The starting design is a 76-residue minibinder of three helices, and its target is a phage tail terminator-like protein from Paracoccus, or possibly one domain of that protein. At the outset the model cannot place the binder on the target with any confidence. All structures and outcomes here are computed, and none comes from a binding experiment.

Target sequence: MKPSDIQSAIGRRLAMMPVALPIITPNDTASPFPAPPYLILQPRSRADIDPTMAGSAGYSEGSTIVTVVVALNTRTIAADDLAAEVKARFPKAAHLDGVTVRGSSVLSGYPDTVSWRVPVVIDWIA

Starting binder sequence: SEKEFEKLIKEFKKLLKEFKKLNKKNLGAKAIESYKEQLEFIIELFEEDPEQAMYEARFDIRELKMQVEHLLKEQQ

Folding the sequences together gives this model.
Amino acid sequence: MKPSDIQSAIGRRLAMMPVALPIITPNDTASPFPAPPYLILQPRSRADIDPTMAGSAGYSEGSTIVTVVVALNTRTIAADDLAAEVKARFPKAAHLDGVTVRGSSVLSGYPDTVSWRVPVVIDWIA
Amino acid sequence: SEKEFEKLIKEFKKLLKEFKKLNKKNLGAKAIESYKEQLEFIIELFEEDPEQAMYEARFDIRELKMQVEHLLKEQQ
């Protein structure tokens, strides 16, 4: 699968969240970021695996990050609840148009200068 | 283009260095680490998908500029 196909499959699944939040990707924007809360969808890692000389069993594995961005004055529990909703879209073994989820994890939140951020890592195989 | 990508990576590294220098209280330590990891990924991505790598770099540069501008304003 092409990197863009993997990104699209993950993005379509993310859009199925019960709470409608803006989803920002690097391709979509030359404009100002939306007001929090919003989600940033970015690839993080990729490796192409070819275990055979014939190449018939090749596959890709990697990770994608969904960053939950909230205003600095937001309660951390509310940010963690949004991150849990993101993680819930990507349970182990979920099949997303040729992408299989290996697992997903909510990482420790952190501040930047203008927002609080909670990363959700999605590990996948395609 | 490869030349344009090299300019983007140089700017990314410059902004990240300035962000680290201005962030004396270590408030953005995890953000710095995240941008370092993203920079490494973008460099590798360019070999397989140059157009996407350039989009990723431009996005991260824009975020870093916002961080640096905020920190500079605070020092006034």
């Amino acid at each position: 699968m092409k990197p863009s196909d993997i990104q699209s499959a993950i993005g379509r699944r993310l859009a199925m969240m019960p709470v409608a939040l803006p989803i920002i990707t690097p391709n979509d924007t030359a404009s100002p970021f939306p007001a929090p809360p919003y989600l940033i969808l970015q690839p993080r890692s990729r490796a192409d695996i070819d275990p055979t000389m014939a190449g018939s069993a090749g596959y890709s594995e990697g990770s994608t990050i969904v960053t939950v961005v909230v205003a600095l004055n937001t309660r951390t529990i509310a940010a963690d609840d949004l991150a849990a909703e993101v993680k819930a879209r990507f349970p182990k073994a979920a099949h997303l148009d040729g992408v299989t989820v290996r697992g997903s994890s909510v990482l420790s939140g952190y501040p930047d200068t203008v927002s609080w951020r909670v990363p959700v890592v999605i590990d996948w195989i395609a | 283009s490869e030349k344009e990508f090299e300019k983007l990576i140089k700017e990314f590294k410059k902004l990240l260095k300035e962000f680290k220098k201005l962030n004396k209280k270590n408030l953005g330590a995890k953000a710095i680490e995240s941008y370092k990891e993203q920079l490494e990924f973008i460099i590798e991505l360019f070999e397989e998908d140059p157009e996407q790598a350039m989009y990723e770099a431009r996005f991260d540069i824009r975020e870093l500029k916002m961080q640096v501008e905020h920190l500079l304003k605070e020092q006034q």

Each mutant is compared with the parent sequence, meaning the best design up to that point.

The first mutant, S34H/E56N, changes a serine in the binder's second helix and a glutamate in its third, neither of which has reliable contacts to describe. Predicted binding is stronger, and this becomes the parent sequence. The binder now has a defined position, with H34 hydrogen bonding to target Q42 and N56 resting on target P26. A small neutral amide may suit a proline surface better than a carboxylate, which is costly to shield from water, but either substitution could be responsible.

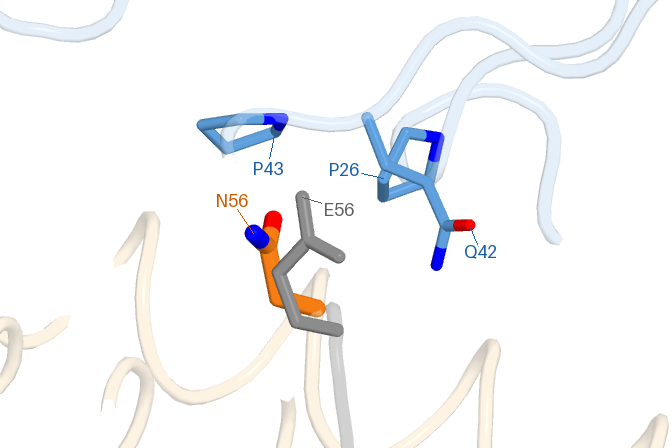
E56N beside target P26, Q42 and P43, with the old side chain in gray, the new one in orange and target residues in blue. The close-ups each come from a single predicted structure, whose polar contacts are dashed; the text counts only contacts that most of the models share.

F41L replaces a phenylalanine in the second helix that lies along target strand residues P43, R44 and S45. The score is essentially unchanged, so F41 stays. Leucine reaches only R44, and binder Q38 loses a hydrogen bond to the backbone of target P43. Meanwhile binder A31 meets target D112, and binder H34 packs and hydrogen bonds with target Y110. These gains may offset the losses.

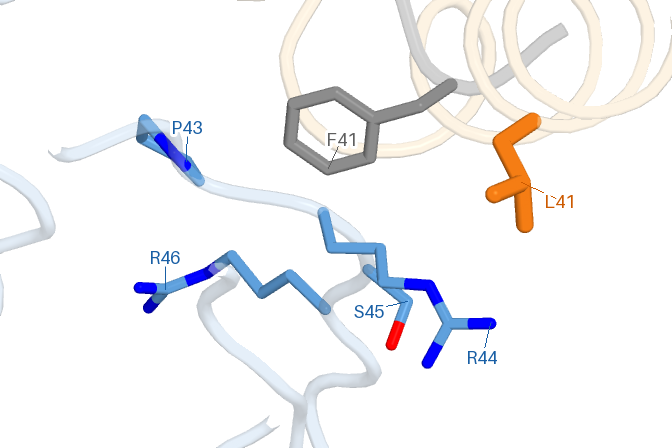
F41L with target P43, R44, S45 and R46.

In the third helix, M66 leans on the ring of target F33. The mutant M66I is expected to be a stronger binder and is carried forward. Isoleucine touches the same ring, so the contacts do not explain the gain.

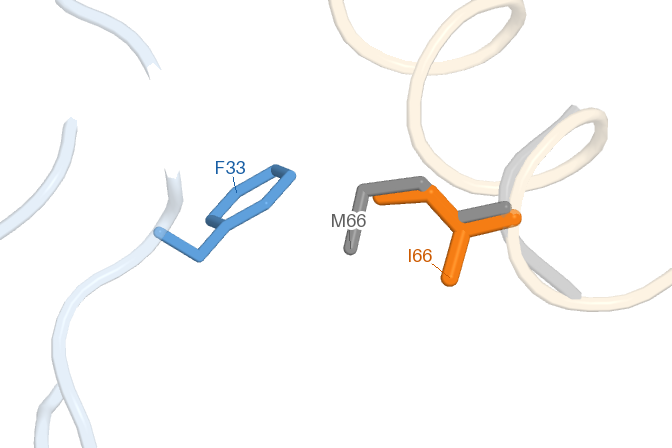
M66I with target F33.

Y55N exchanges a tyrosine in the third helix, which covers target loop residues P26 and N27, for a small amide. Predicted binding is about the same, and the parent sequence is retained. N55 still packs on P26 and forms a hydrogen bond to N27, while binder Q38 loses its bond to the target backbone and binder F59 its contact with target T25. The aromatic ring appears dispensable when a polar contact takes its place.

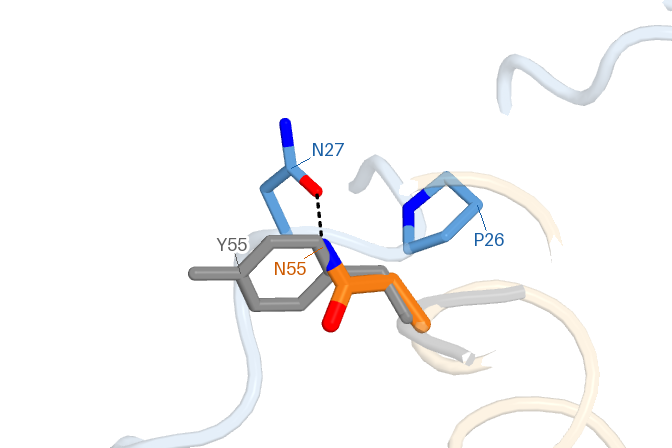
Y55N with target P26 and N27.

The neighboring binder residue, N56, now sits against target prolines P26 and P43. With N56F, the design is far inferior by the score and is discarded. The model no longer finds a dependable binding position. Although aromatic rings often stack well on proline, this site probably lacks room for one. The starting design, with glutamate here, also had no defined position, which is consistent with a preference for something small and neutral.

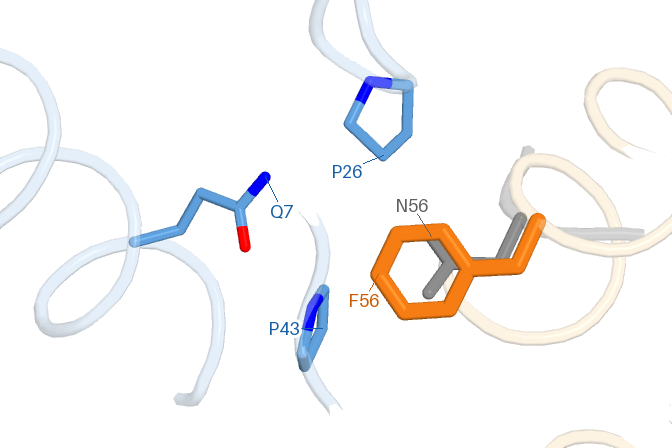
N56F with target Q7, P26 and P43.

I66K puts a lysine where binder I66 touches target F33. The prediction scarcely moves, and isoleucine is kept. K66 makes no persistent contact with the target, although binder Q52 gains one with target S4. Touching F33 from this position therefore seems optional, and the earlier advantage over methionine cannot simply be attributed to hydrophobic packing.

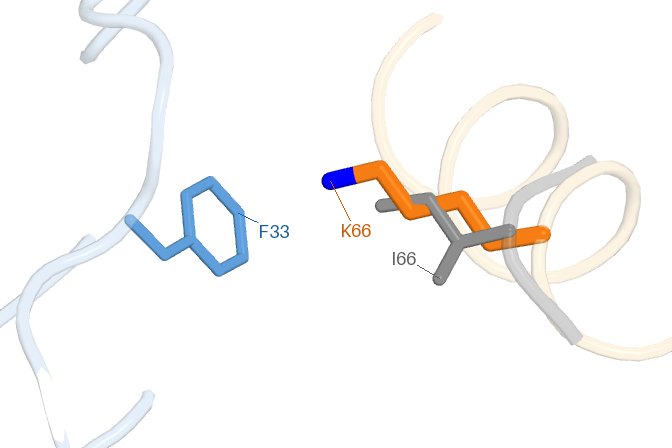
I66K with target F33.

H34R/Y55S alters binder H34, which in the parent sequence only grazes target Q42, I65 and Y110, together with Y55, which covers target P26 and N27. This mutant is expected to be a weaker binder and is set aside. R34 merely brushes target I65, Y110 and P119. S55 keeps both loop contacts and hydrogen bonds to N27, while binder Q38 loses its backbone partner. Because serine behaves much as the tolerated asparagine did, suspicion falls on a long, charged arginine with no clear partner, but the two effects are not separated.

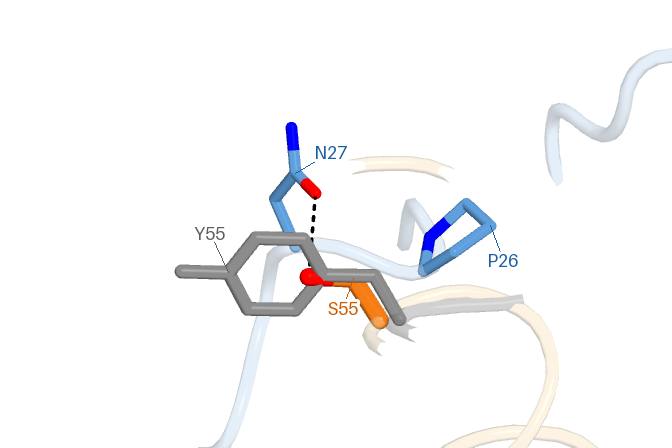
Y55S with target P26 and N27.

Q67N shortens a side chain in the third helix by one methylene. The glutamine packs and hydrogen bonds with target D112 and T113, including the backbone of T113. The mutant is superior by the score and becomes the parent sequence. Asparagine preserves all these interactions. A shorter side chain has less freedom to lose on binding, which may be its advantage, though the contacts themselves show no difference.

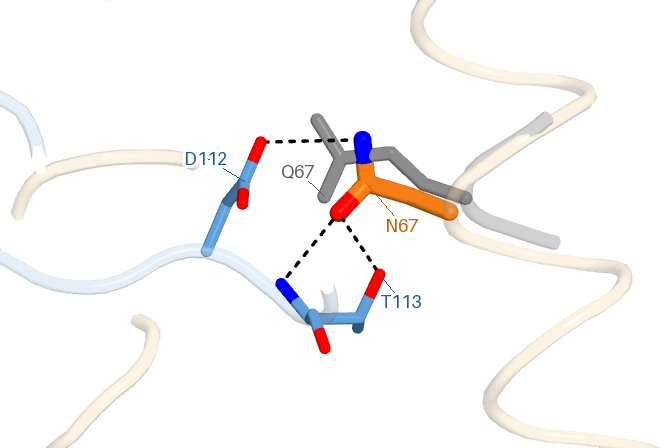
Q67N with target D112 and T113.

Binder F59, in the middle of the third helix, nestles among target I24, P26, F33, I40 and Q42. F59M makes predicted binding much weaker and is rejected. Methionine holds on to P26, I40 and Q42 but loses I24 and F33. A narrow, flexible chain apparently cannot fill this largely hydrophobic hollow as a broad ring does.

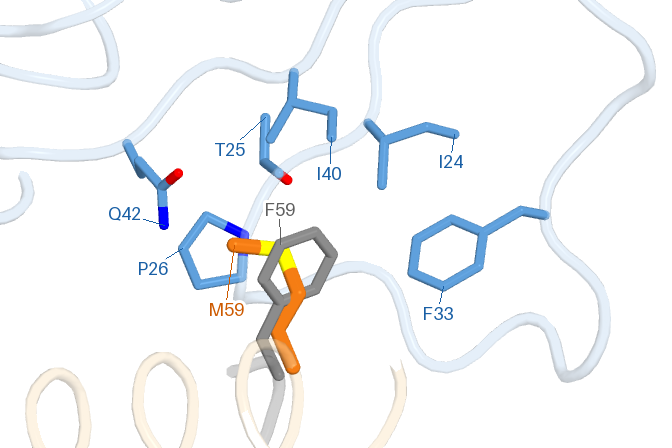
F59M with target I24, T25, P26, F33, I40 and Q42.

K21R changes a lysine in the first helix that has no lasting contact with the target. The two designs score about alike, and K21 remains. Arginine finds no partner either, as might be expected of a charge-preserving substitution away from the interface.

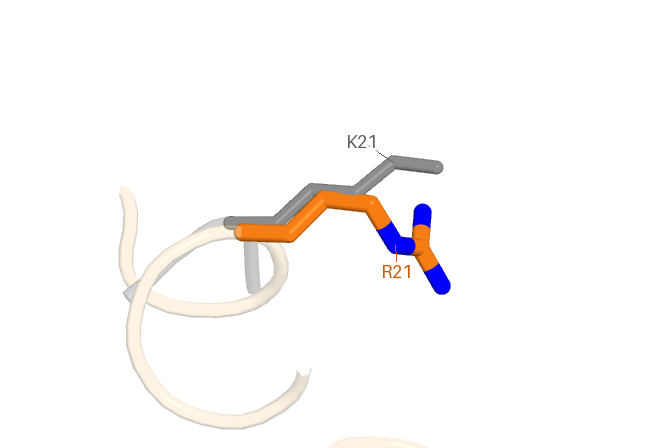
K21R, with no target residue near enough to be drawn.

Y55E places a carboxylate where the binder's tyrosine lies over target P26 and N27. Predicted binding is weaker, so the substitution is dropped. Glutamate only skims P26, N27 and T29. It gives up the tyrosine's packing without forming the hydrogen bond seen with asparagine or serine, and these uncharged target residues offer nothing to balance its charge.

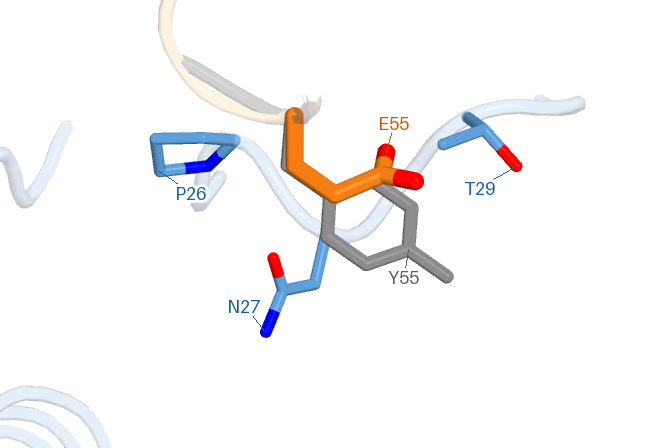
Y55E with target P26, N27 and T29.

In the loop between the binder's second and third helices, D49 touches P3 at the start of a target helix. The mutant D49R is expected to be a far weaker binder and is not kept. Its position on the target becomes uncertain, leaving no new contacts to interpret. An acidic group generally suits the partial positive charge at a helix's amino end, and target R46 is nearby, so a bulky cation may be unwelcome. Aspartate may also help shape the binder's own turn.

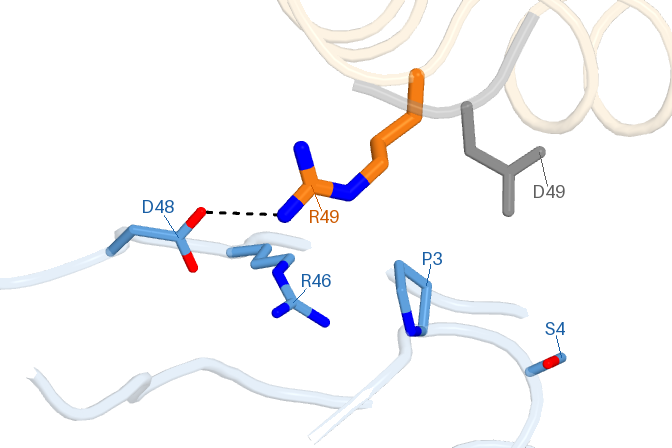
D49R with target P3, S4, R46 and D48.

Y55L/F59I makes two aromatic residues aliphatic: Y55, on target P26 and N27, and F59, in the hollow lined by target I24, P26, F33, I40 and Q42. The pair is much inferior by the score, and the parent sequence stands. L55 touches only P26, while I59 picks up T25 and T29 but loses F33 and I40. Binder E37 also loses its salt bridge to target R44. New contacts from binder F19, A31 and E63 to target T113, D112 and Y38, respectively, do not compensate. Given the methionine result, removing the ring at 59 is the likely main cause, though L55 may contribute.

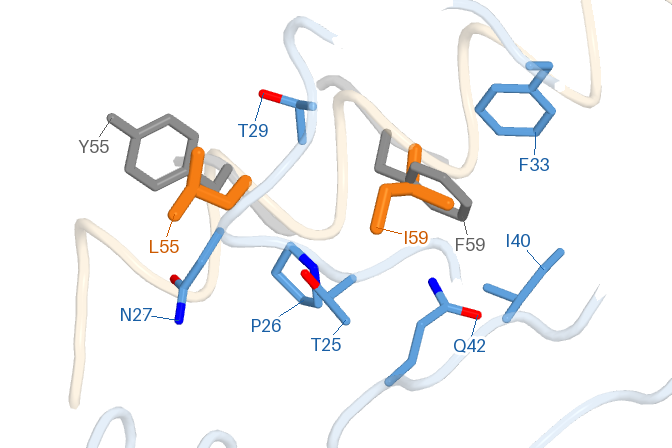
F59I and Y55L with target T25, P26, N27, T29, F33, I40 and Q42.

K30G/Q52E removes a side chain in the second helix that lies on target Y110, and adds a charge where Q52, in the third helix, lightly touches target S4 and N27. Predicted binding is weaker, and neither substitution is retained. G30 hardly reaches Y110, although E52 packs on S4 and binder A31 gains target D112. Glycine both sacrifices packing and tends to destabilize helices, which could explain the decline, but the glutamate may share the blame.

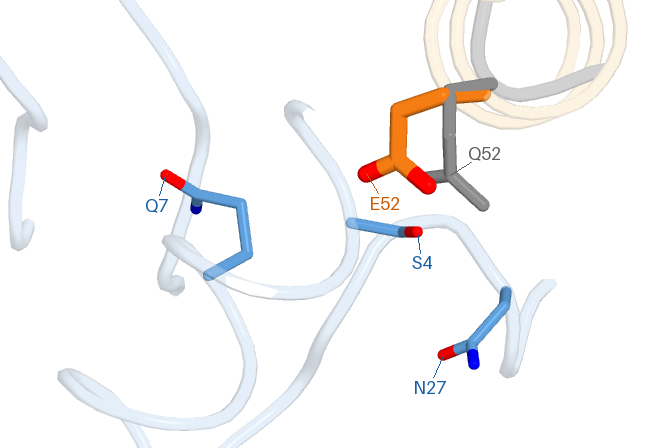
Q52E with target S4, Q7 and N27.

G28F/Y55N combines a substitution at a binder loop glycine, which makes no stable target contact, with the asparagine tried earlier in place of the tyrosine on target P26 and N27. This mutant is expected to be a stronger binder, and both substitutions enter the parent sequence. F28 lies across target P111, D112 and T113, N55 again packs on P26 and hydrogen bonds to N27, and binder Q52 gains target P3. Since Y55N alone was neutral in an earlier parent, the extra surface covered by F28 is the more probable source of the gain, although G28F is never tested alone.

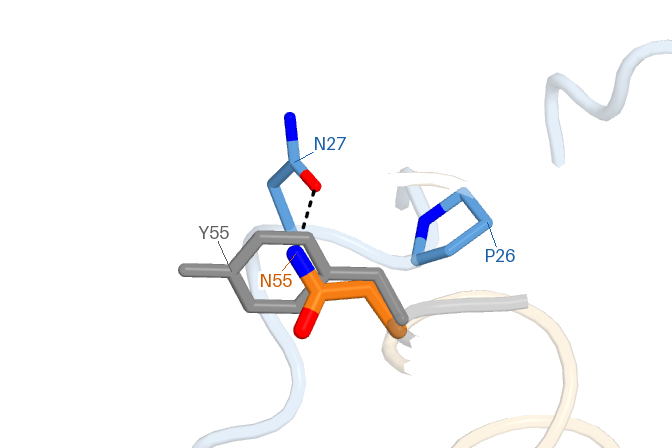
Y55N with target P26 and N27.

E37D shortens the glutamate in the second helix that forms a salt bridge with target R44. Predicted binding holds about level, and E37 is kept. Aspartate has no regular target contact, presumably because it falls short of the arginine. The bridge seems to contribute little, as is common for ion pairs exposed to water.

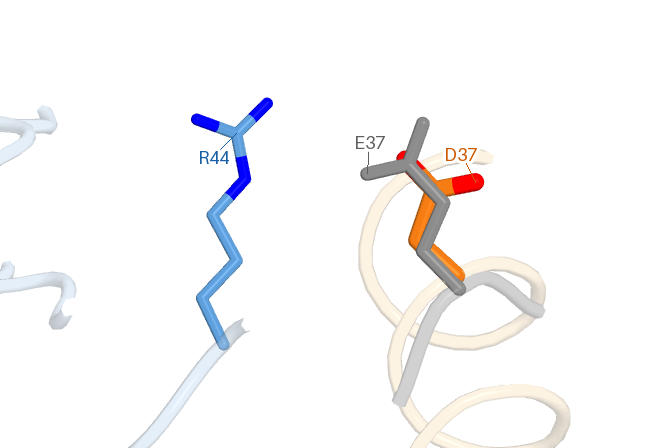
E37D with target R44.

F28M/K30R changes binder F28, on target P111, D112 and T113, and binder K30, on target Y110. The score shows no real difference, so the parent sequence is unaltered. M28 keeps D112 and T113 but loses P111. R30 stays on Y110 and also packs on S108, hydrogen bonding to its backbone, while binder R62 loses a bond to the backbone of target T29. Both positions may accept other long side chains, or a gain at one may hide a loss at the other.

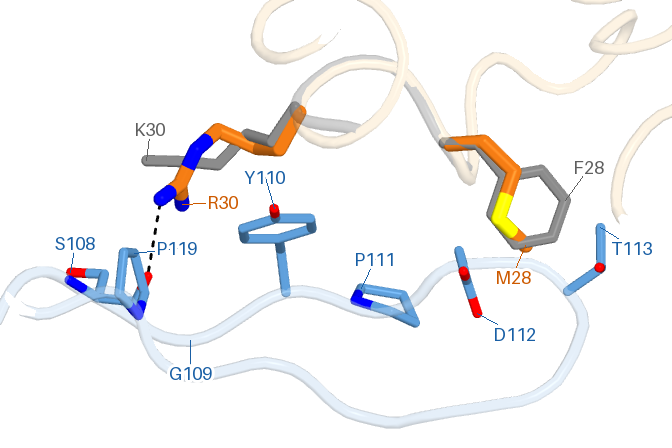
F28M and K30R with target S108, G109, Y110, P111, D112, T113 and P119.

E47G removes a side chain near the end of the second helix that makes no sustained contact with the target. The mutant is on a par with the parent sequence by the score and is not adopted. Glycine makes no contact either, and binder R62 again loses its bond to target T29 with little apparent cost. A glycine is probably easier to tolerate here, at a helix end and off the interface.

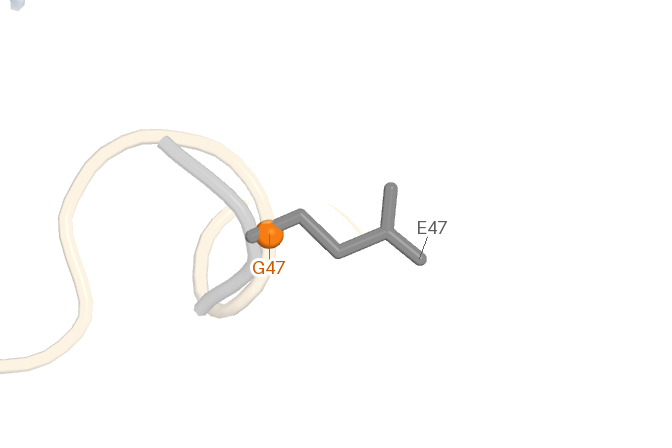
E47G, with no target residue within drawing range.

The best design overall carries G28F/S34H/Y55N/E56N/M66I/Q67N. Its predicted binding is far stronger than that of the starting design, and its interface is modelled with confidence.

Final binder sequence: SEKEFEKLIKEFKKLLKEFKKLNKKNLFAKAIEHYKEQLEFIIELFEEDPEQAMNNARFDIRELKINVEHLLKEQQ

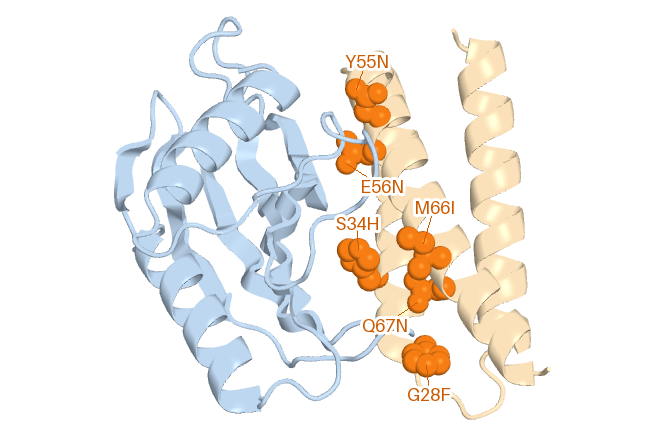
The final complex, with the target in pale blue, the binder in pale orange and the side chains that differ from the start as orange spheres.

The predictions favor a binder whose third helix sets a phenylalanine at position 59 into the hollow formed by target I24, P26, F33, I40 and Q42. Beside it, they favor a small neutral residue, asparagine, at 56 against target P26 and P43, and either tyrosine or asparagine at 55 against P26 and N27. Binder D60, R62 and E63 add modelled polar contacts to target Q42, T29 and R117, though none is itself varied.

On the target loop from Y110 to V114, the favored arrangement is a short amide at binder position 67 to hydrogen bond with D112 and T113, a large hydrophobic side chain at 28, and lysine or arginine at 30 along Y110. At the other end of the interface, aspartate at 49 is preferred against target P3. Positions 21, 37, 41 and 47 tolerate the substitutions tried, and at 66 isoleucine is favored over methionine, with lysine doing about as well as isoleucine.

The changes to avoid, according to the predictions, are loss of the ring at 59, a bulky ring at 56, glutamate at 55 and arginine at 49. Arginine at 34 and glycine at 30 are also suspect, although each appears only alongside another substitution.